# Tuning a minibinder against an archaeal proteasome subunit

The target was proteasome subunit beta 1 from Nitrosopumilus maritimus: TAVGITFDGGVVFASEKRIAFGNFLVSKTTKKTFPITPKVGATCAGLVADMQILSLQIAALAKIRKMELKRDVPPNTVAKMMSNMMYERRYFPLLTQVIVGGVVDKPIMYTLDPLGSVLPDEYAAVGTGAEMALGVLDPQFKPNMTKDEAIDLAKRAVRAASLRDSASGDGVDVLVITKDGTEEFTEEIK

The starting design was a 66-residue minibinder: QTREEVIQEVIDNLIRSIFENYPEPEITRRFDRELDEFLRHLGGSEELLEGARRYGRRRLPEFLAQ

Predicted structure:
């Protein structure tokens, strides 16, 4: 389960660290948050290996685009790049849902399905525990939350999913994007 | 850091990620697919794209031989 929240000055992503096949725990330490550029980050649910491949390619394309245009690549452009790459693979898709966002002018965030459909959101959750996470997010999200409020809400939403969804758990990775850059940390929950 | 260096770095990272995270029978086929798709989205001169393709196709066997 992964979540994203816009706040006053940035975007925060949070995800748990578990990979499970049915009742079997394959990994307890999987990173599901991905810095793309200093101003844009992402998180995912599904096959993390597929997301790793996607994030590597998008980060490189964005870096090259910035070198050519000499401007920060805005979050909508990164989301479009992701959309195009996911869509071109539609016959053998990358099996990942993505939340991507960041800040150049103002905080902006998008959700992408595995076929590259793009939906703008102020907050979102993806994965098998998304409904539990949204149960926390829906009543508590407010426009223009502070950074610390948004981080706390994102962690609580992921914890709520981890309490009920057997495929979610084993700690929380957090990625924060502001105009000053990126910040990452892990919160252990065991 | 040059454009060519960025391209070579992502190719190496793709090889490493695919080698580490996919079954061995899939490695070559999946890398070939991902390289072709990346280059299609990269764009640029034929010389740039062909150089990147040659780099990737040379590096994969070197990585597998480790």
């Amino acid at each position: 389960t992964a979540v994203g929240i816009t706040f006053d000055g940035g975007v925060v992503f949070a995800s748990e660290k578990r990979i499970a096949f049915g009742n079997f725990l394959v990994s307890k330490t999987t990173k599901k948050t991905f810095p793309i550029t200093p101003k844009v980050g992402a998180t995912c649910a599904g096959l993390v290996a597929d997301m790793q491949i996607l994030s590597l390619q998008i980060a490189a394309l964005a870096k090259i685009r910035k070198m050519e245009l000499k401007r920060d690549v805005p979050p909508n452009t990164v989301a479009k790049m992701m959309s195009n790459m996911m869509y071109e693979r539609r016959y053998f898709p990358l099996l990942t849902q993505v939340i991507v966002g960041g800040v150049v002018d103002k905080p902006i965030m998008y959700t992408l399905d595995p076929l590259g459909s793009v939906l703008p959101d102020e907050y979102a959750a993806v994965g098998t525990g998304a409904e539990m996470a949204l149960g926390v997010l829906d009543p508590q999200f407010k426009p223009n939350m502070t950074k610390d409020e948004a981080i706390d809400l994102a962690k609580r939403a992921v914890r709520a999913a981890s309490l009920r969804d057997s495929a979610s758990g084993d700690g929380v990775d957090v990625l924060v994007i502001t105009k000053d850059g990126t910040e990452e940390f892990t919160e252990e929950i065991k | 850091q040059t454009r060519e260096e960025v391209i070579q770095e992502v190719i190496d990272n793709l090889i490493r990620s695919i080698f580490e995270n996919y079954p061995e029978p899939e490695i070559t086929r999946r890398f070939d697919r991902e390289l072709d798709e990346f280059l299609r989205h990269l764009g640029g001169s034929e010389e740039l794209l062909e150089g990147a393709r040659r780099y990737g196709r040379r590096r994969l066997p070197e990585f597998l031989a480790q």

The site lay on target helices, from Ala49 to Glu68 and from Asn84 to Arg89, and mixed hydrophobic side chains with polar and charged ones. Binder helices 1 and 2 lay against it. All structures and binding changes here were computed by a model, not measured. Each trial was made from, and compared with, the best design so far, called the parent.

## The helix 2 edge near target Glu88

Trial 1 made E37Q. Binder Glu37 had rested against target Arg89, close to the like-charged Glu88. Predicted affinity was about unchanged, and the parent stayed. Gln37 hydrogen-bonded to both residues and to the backbone of target Met85, but neither these bonds nor removing the charge brought a clear benefit.

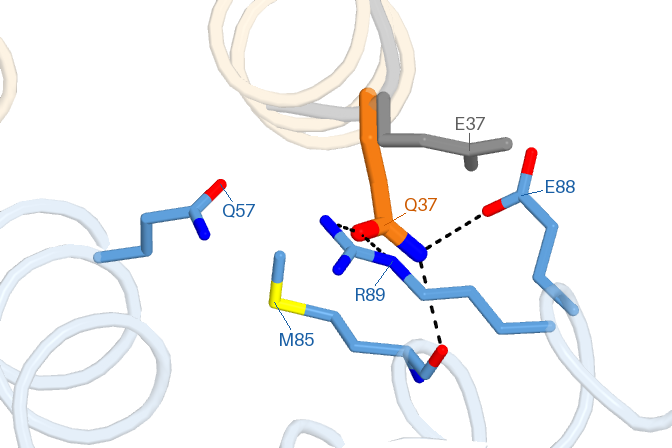
E37Q beside target Met85, Glu88 and Arg89, with the old side chain gray, the new one orange and target residues blue. Each close-up shows one of several predicted models, with close polar atoms joined by dashes; the description keeps to bonds found in a majority of the models.

## Around target Ile64

Trial 2 combined R3K and V10L on helix 1. Binder Arg3 had touched target Ile64 and formed a salt bridge with Glu68, while binder Val10 met Leu56 and Ala60. The pair was superior by the score and entered the parent. Lys3 kept its partners and also packed against Glu68, and Leu10 reached target Gln57, which binder Leu14 stopped touching. Fuller packing may have helped, though neither mutation was tested alone.

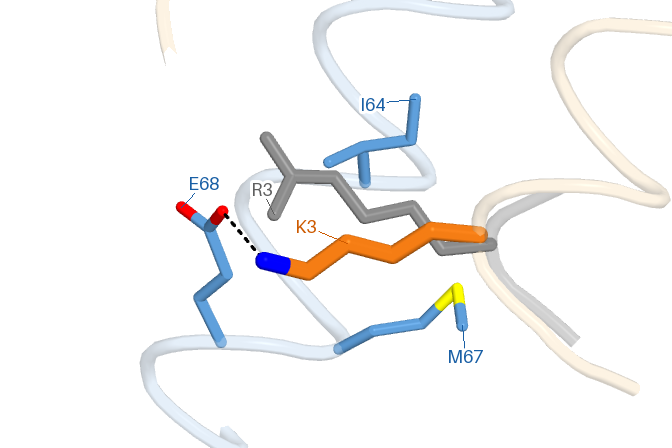
R3K with target Ile64, Met67 and Glu68.

In trial 3, I7L altered a helix 1 residue that leaned on target Ile64. The predicted effect was neutral, so Ile7 remained. Leucine made the same contact, suggesting that either branching pattern fitted.

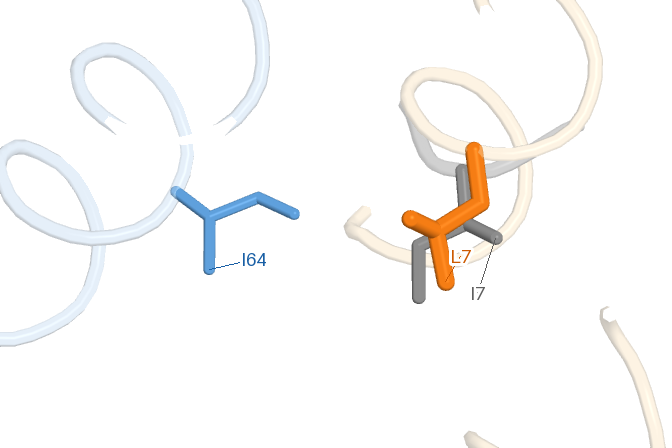
I7L next to target Ile64.

Trial 4 introduced L42D on helix 2, where leucine had nestled against target Leu61 and Ile64. Predicted affinity was far lower, and the mutation was dropped. Asp42 only grazed those residues and target Glu68. The likely costs were lost hydrophobic packing and a carboxylate placed beside a nonpolar patch and another acid.

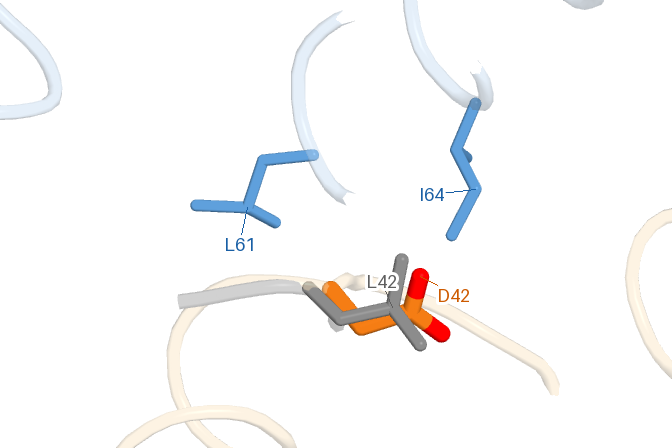
L42D facing target Leu61 and Ile64.

## Helix 1 along target Gln52 and Leu56

Trial 5 tested S17V, at a serine that had scarcely reached target Gln52, Ile53 and Leu56. This variant was more likely to bind, by the model, and became the parent. Val17 settled against Gln52, so a somewhat larger, nonpolar side chain probably filled space that serine had left open.

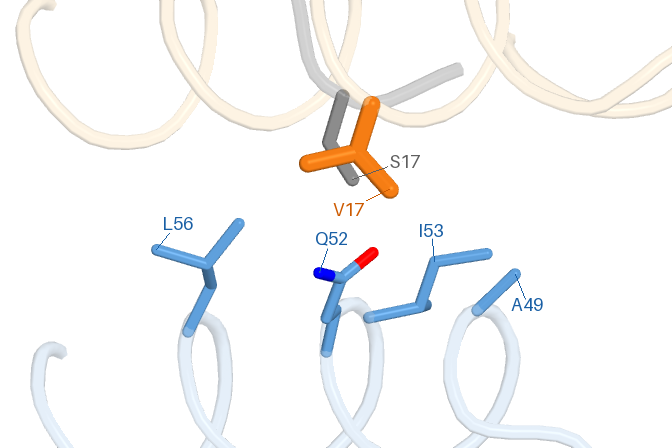
S17V among target Gln52, Ile53 and Leu56.

One helical turn away, trial 6 made N13L at a contact with target Leu56. The score did not clearly separate it from the parent, which was retained. Leu13 still touched Leu56. Contacts appeared elsewhere while binder Val17 lost target Gln52, so gains and losses may have cancelled.

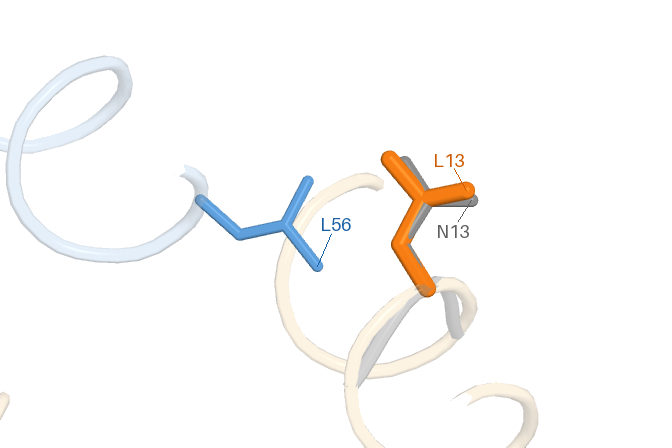
N13L beside target Leu56.

## The charged rim

Trial 7 made R33L on helix 2, where arginine had only brushed target Phe92. Predicted binding held level, and the mutation was set aside. Leu33 had just a marginal contact with target Arg89, consistent with a peripheral position.

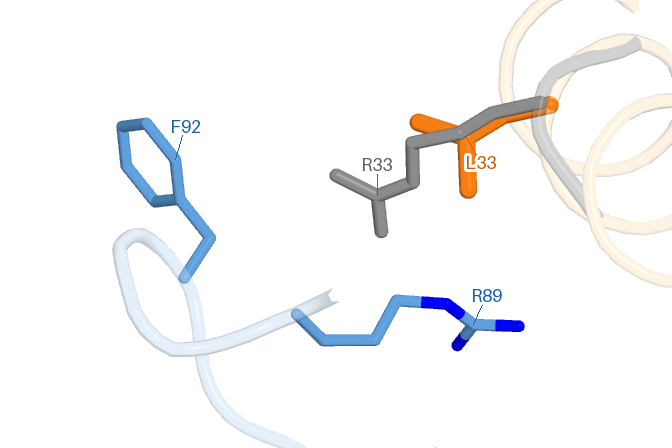
R33L near target Arg89 and Phe92.

Trial 8 paired K3L with R40K. Binder Lys3 had packed against target Ile64 and Glu68 and salt-bridged the latter, while Arg40 on helix 2 bridged to target Glu88. The pair was predicted to weaken binding and was discarded. Lys40 preserved its bridge, but Leu3 kept only Ile64, which binder Ile7 no longer touched. Losing the Glu68 pairing was a plausible cause, although it was not isolated.

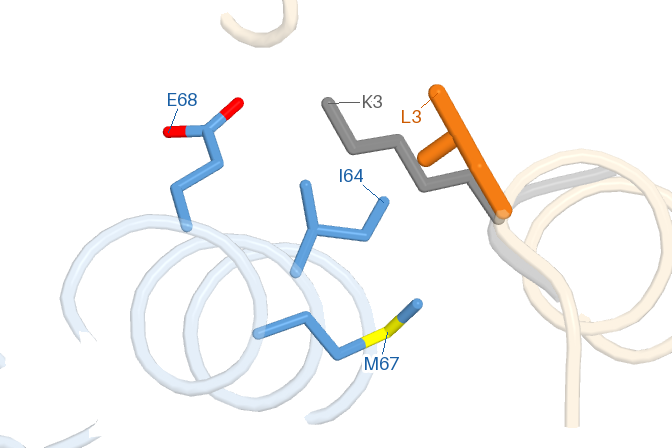
K3L with target Ile64, Met67 and Glu68.

In trial 9, H41I replaced a helix 2 histidine lying against target Met85 and Glu88. The variant was about as likely to bind, by the model, and His41 stayed. Ile41 retained Met85 but not Glu88, and the binder backbone at 41 and 42 gained hydrogen bonds to target Arg65, perhaps an even trade.

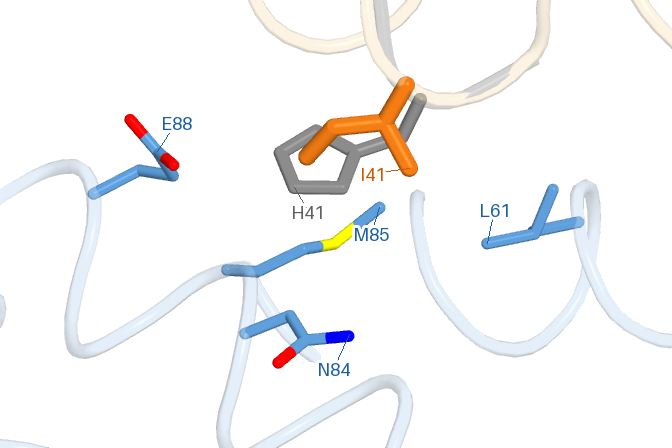
H41I among target Leu61, Met85 and Glu88.

Trial 10 joined Q1I and E34F. The binder's N-terminal Gln1 had hydrogen-bonded to target Lys63. Glu34 on helix 2 had touched target Ile53, hydrogen-bonded to Gln57 and salt-bridged Arg89. Predicted affinity hardly moved, and neither mutation was kept. Ile1 lay against Lys63, and Phe34 against Ile53 and Arg89, with its backbone bonded to Gln57. Packing may have compensated for the lost polar interactions.

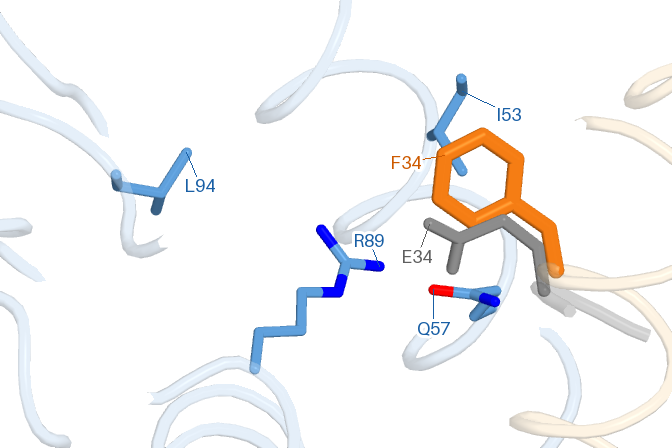
E34F with target Ile53, Gln57 and Arg89.

## The surface from target Ala60 to Met67

Trial 11 carried V6L, V17I and R33M. Val6 on helix 1 had sat among target Ala60, Lys63, Ile64 and Met67. Binder Val17 had touched Gln52, and binder Arg33 had skimmed Phe92. The combination was far inferior by the score and was rejected. Leu6 lost Ala60 and Met67, Ile17 added target Ile53, and Met33 made no lasting contact. A poor fit at position 6 seemed likely, but the other mutations could have contributed.

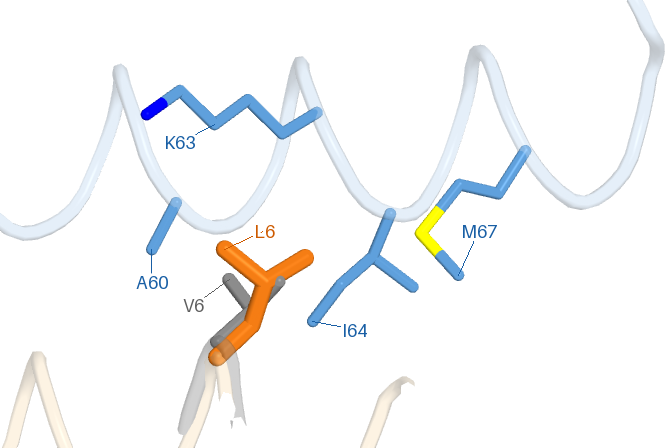
V6L against target Ala60, Lys63, Ile64 and Met67.

Trial 12 changed that same valine alone, with V6M. The predicted effect was negative, so Val6 stayed. Met6 kept target Lys63, Ile64 and Met67 but lost Ala60, and binder Lys3 and Ile7 lost their packing against Glu68 and Ile64, respectively. Both longer replacements had missed Ala60, suggesting that this spot suited a compact side chain.

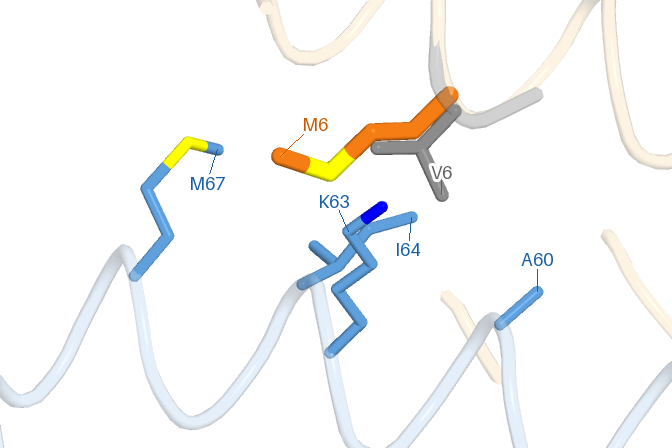
V6M against target Ala60, Lys63, Ile64 and Met67.

## Helix 2 across target Gln57 and Arg89

Trial 13 made E37I, at the glutamate that lay against target Arg89 and near Glu88. The mutation was predicted to strengthen binding and was carried forward. Ile37 packed against both residues, binder His41 hydrogen-bonded to Glu88, and the binder backbone at 41 and 42 bonded to target Arg65. Since glutamine had also removed the charge without benefit, in an earlier parent, nonpolar contact with the stems of these charged side chains probably mattered.

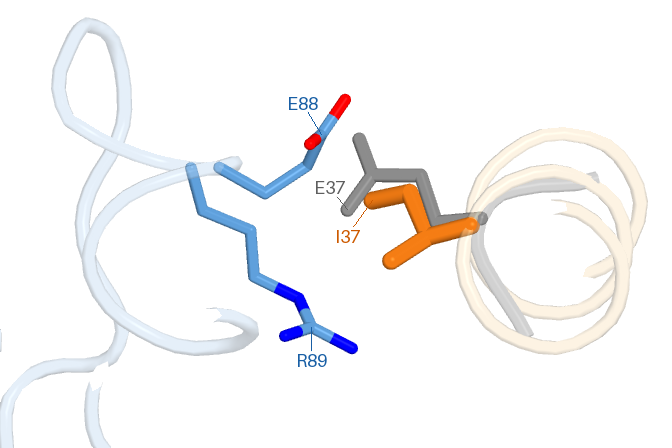
E37I beside target Glu88 and Arg89.

Trial 14 combined R33L, E34Q and F38M. Binder Arg33 had hovered at the edge of target Glu88 and Arg89, and binder Glu34 had engaged Ile53, Gln57 and Arg89. Binder Phe38 had covered target Gln57, Ala60, Leu61 and Met85. Predicted affinity was much lower, and the parent stood. Leu33 had no stable partner, Gln34 lost the Arg89 salt bridge, Met38 lost Met85, and the backbone bonds to target Arg65 disappeared. R33L had been neutral earlier, so suspicion fell on the other mutations, perhaps especially the loss of the broad aromatic ring.

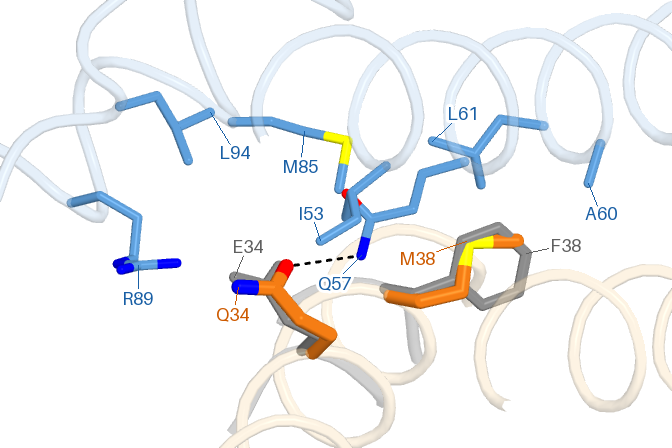
F38M and E34Q with target Gln57, Ala60, Leu61, Met85 and Arg89.

Trial 15 trimmed that loosely placed arginine with R33A. The result was about equal by the score, and Arg33 was retained. Ala33 made no persistent target contact, again suggesting that this position contributed little.

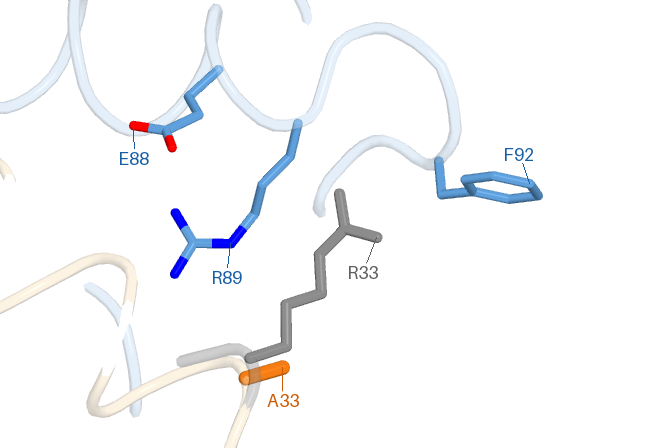
R33A near target Glu88, Arg89 and Phe92.

Trial 16 brought together F19M, P25E and E34N. Phe19 on helix 1 and Pro25 on helix 2 had lacked consistent target contacts, while Glu34 still engaged target Ile53, Gln57 and Arg89. The predicted effect was positive, and all three were kept. Asn34 retained the backbone bond to Gln57, left Ile53, and replaced the Arg89 salt bridge with a hydrogen bond. Met19 and Glu25 stayed off the interface. Elsewhere, binder Val17 gained target Leu56 and binder Asn21 bonded to Gln52, while bonds to target Asp50 were lost. These mixed changes did not explain the gain or single out a mutation.

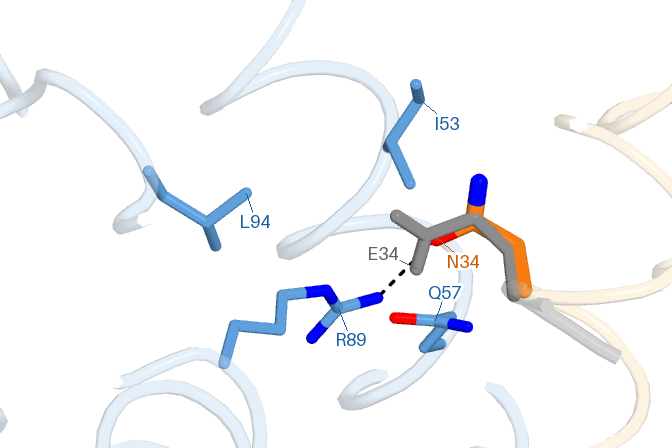
E34N with target Ile53, Gln57 and Arg89.

## The whole interface

The best design overall carried R3K, V10L, S17V, F19M, P25E, E34N and E37I. It was far superior to the start by the score, and its interface was predicted with confidence.

Its sequence was: QTKEEVIQELIDNLIRVIMENYPEEEITRRFDRNLDIFLRHLGGSEELLEGARRYGRRRLPEFLAQ

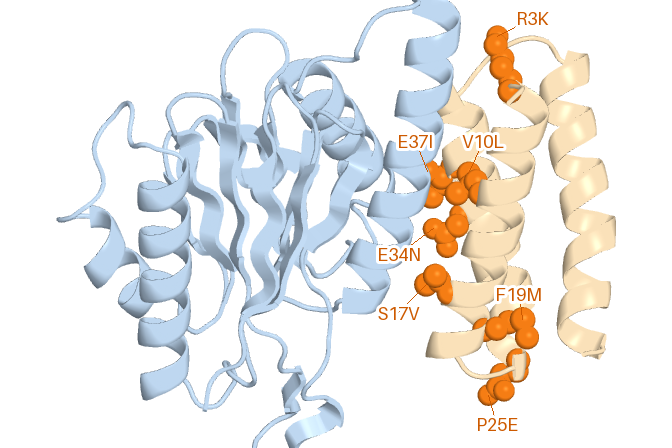
The final complex, with the target pale blue, the binder pale orange and side chains that differ from the start as orange spheres.

The predictions favored a closely fitted hydrophobic center over target Leu56, Ala60, Leu61 and Ile64. On the binder, that meant compact valine at 6 and leucine at 42, and probably leucine at 10 and phenylalanine at 38, though those two were varied only in combinations. The model also preferred valine at 17, beside target Gln52, and isoleucine at 37, against target Glu88 and Arg89.

Around that center, the favored design had basic residues at 3 and 40 facing target Glu68 and Glu88, and asparagine at 34 bonding to Arg89, where a salt bridge appeared dispensable. Binder positions 7, 13, 33 and 41 tolerated the single mutations tried. The predictions argued against an acid at 42 or a longer side chain at 6 and, less certainly, against removing the positive charge at 3 or the ring at 38.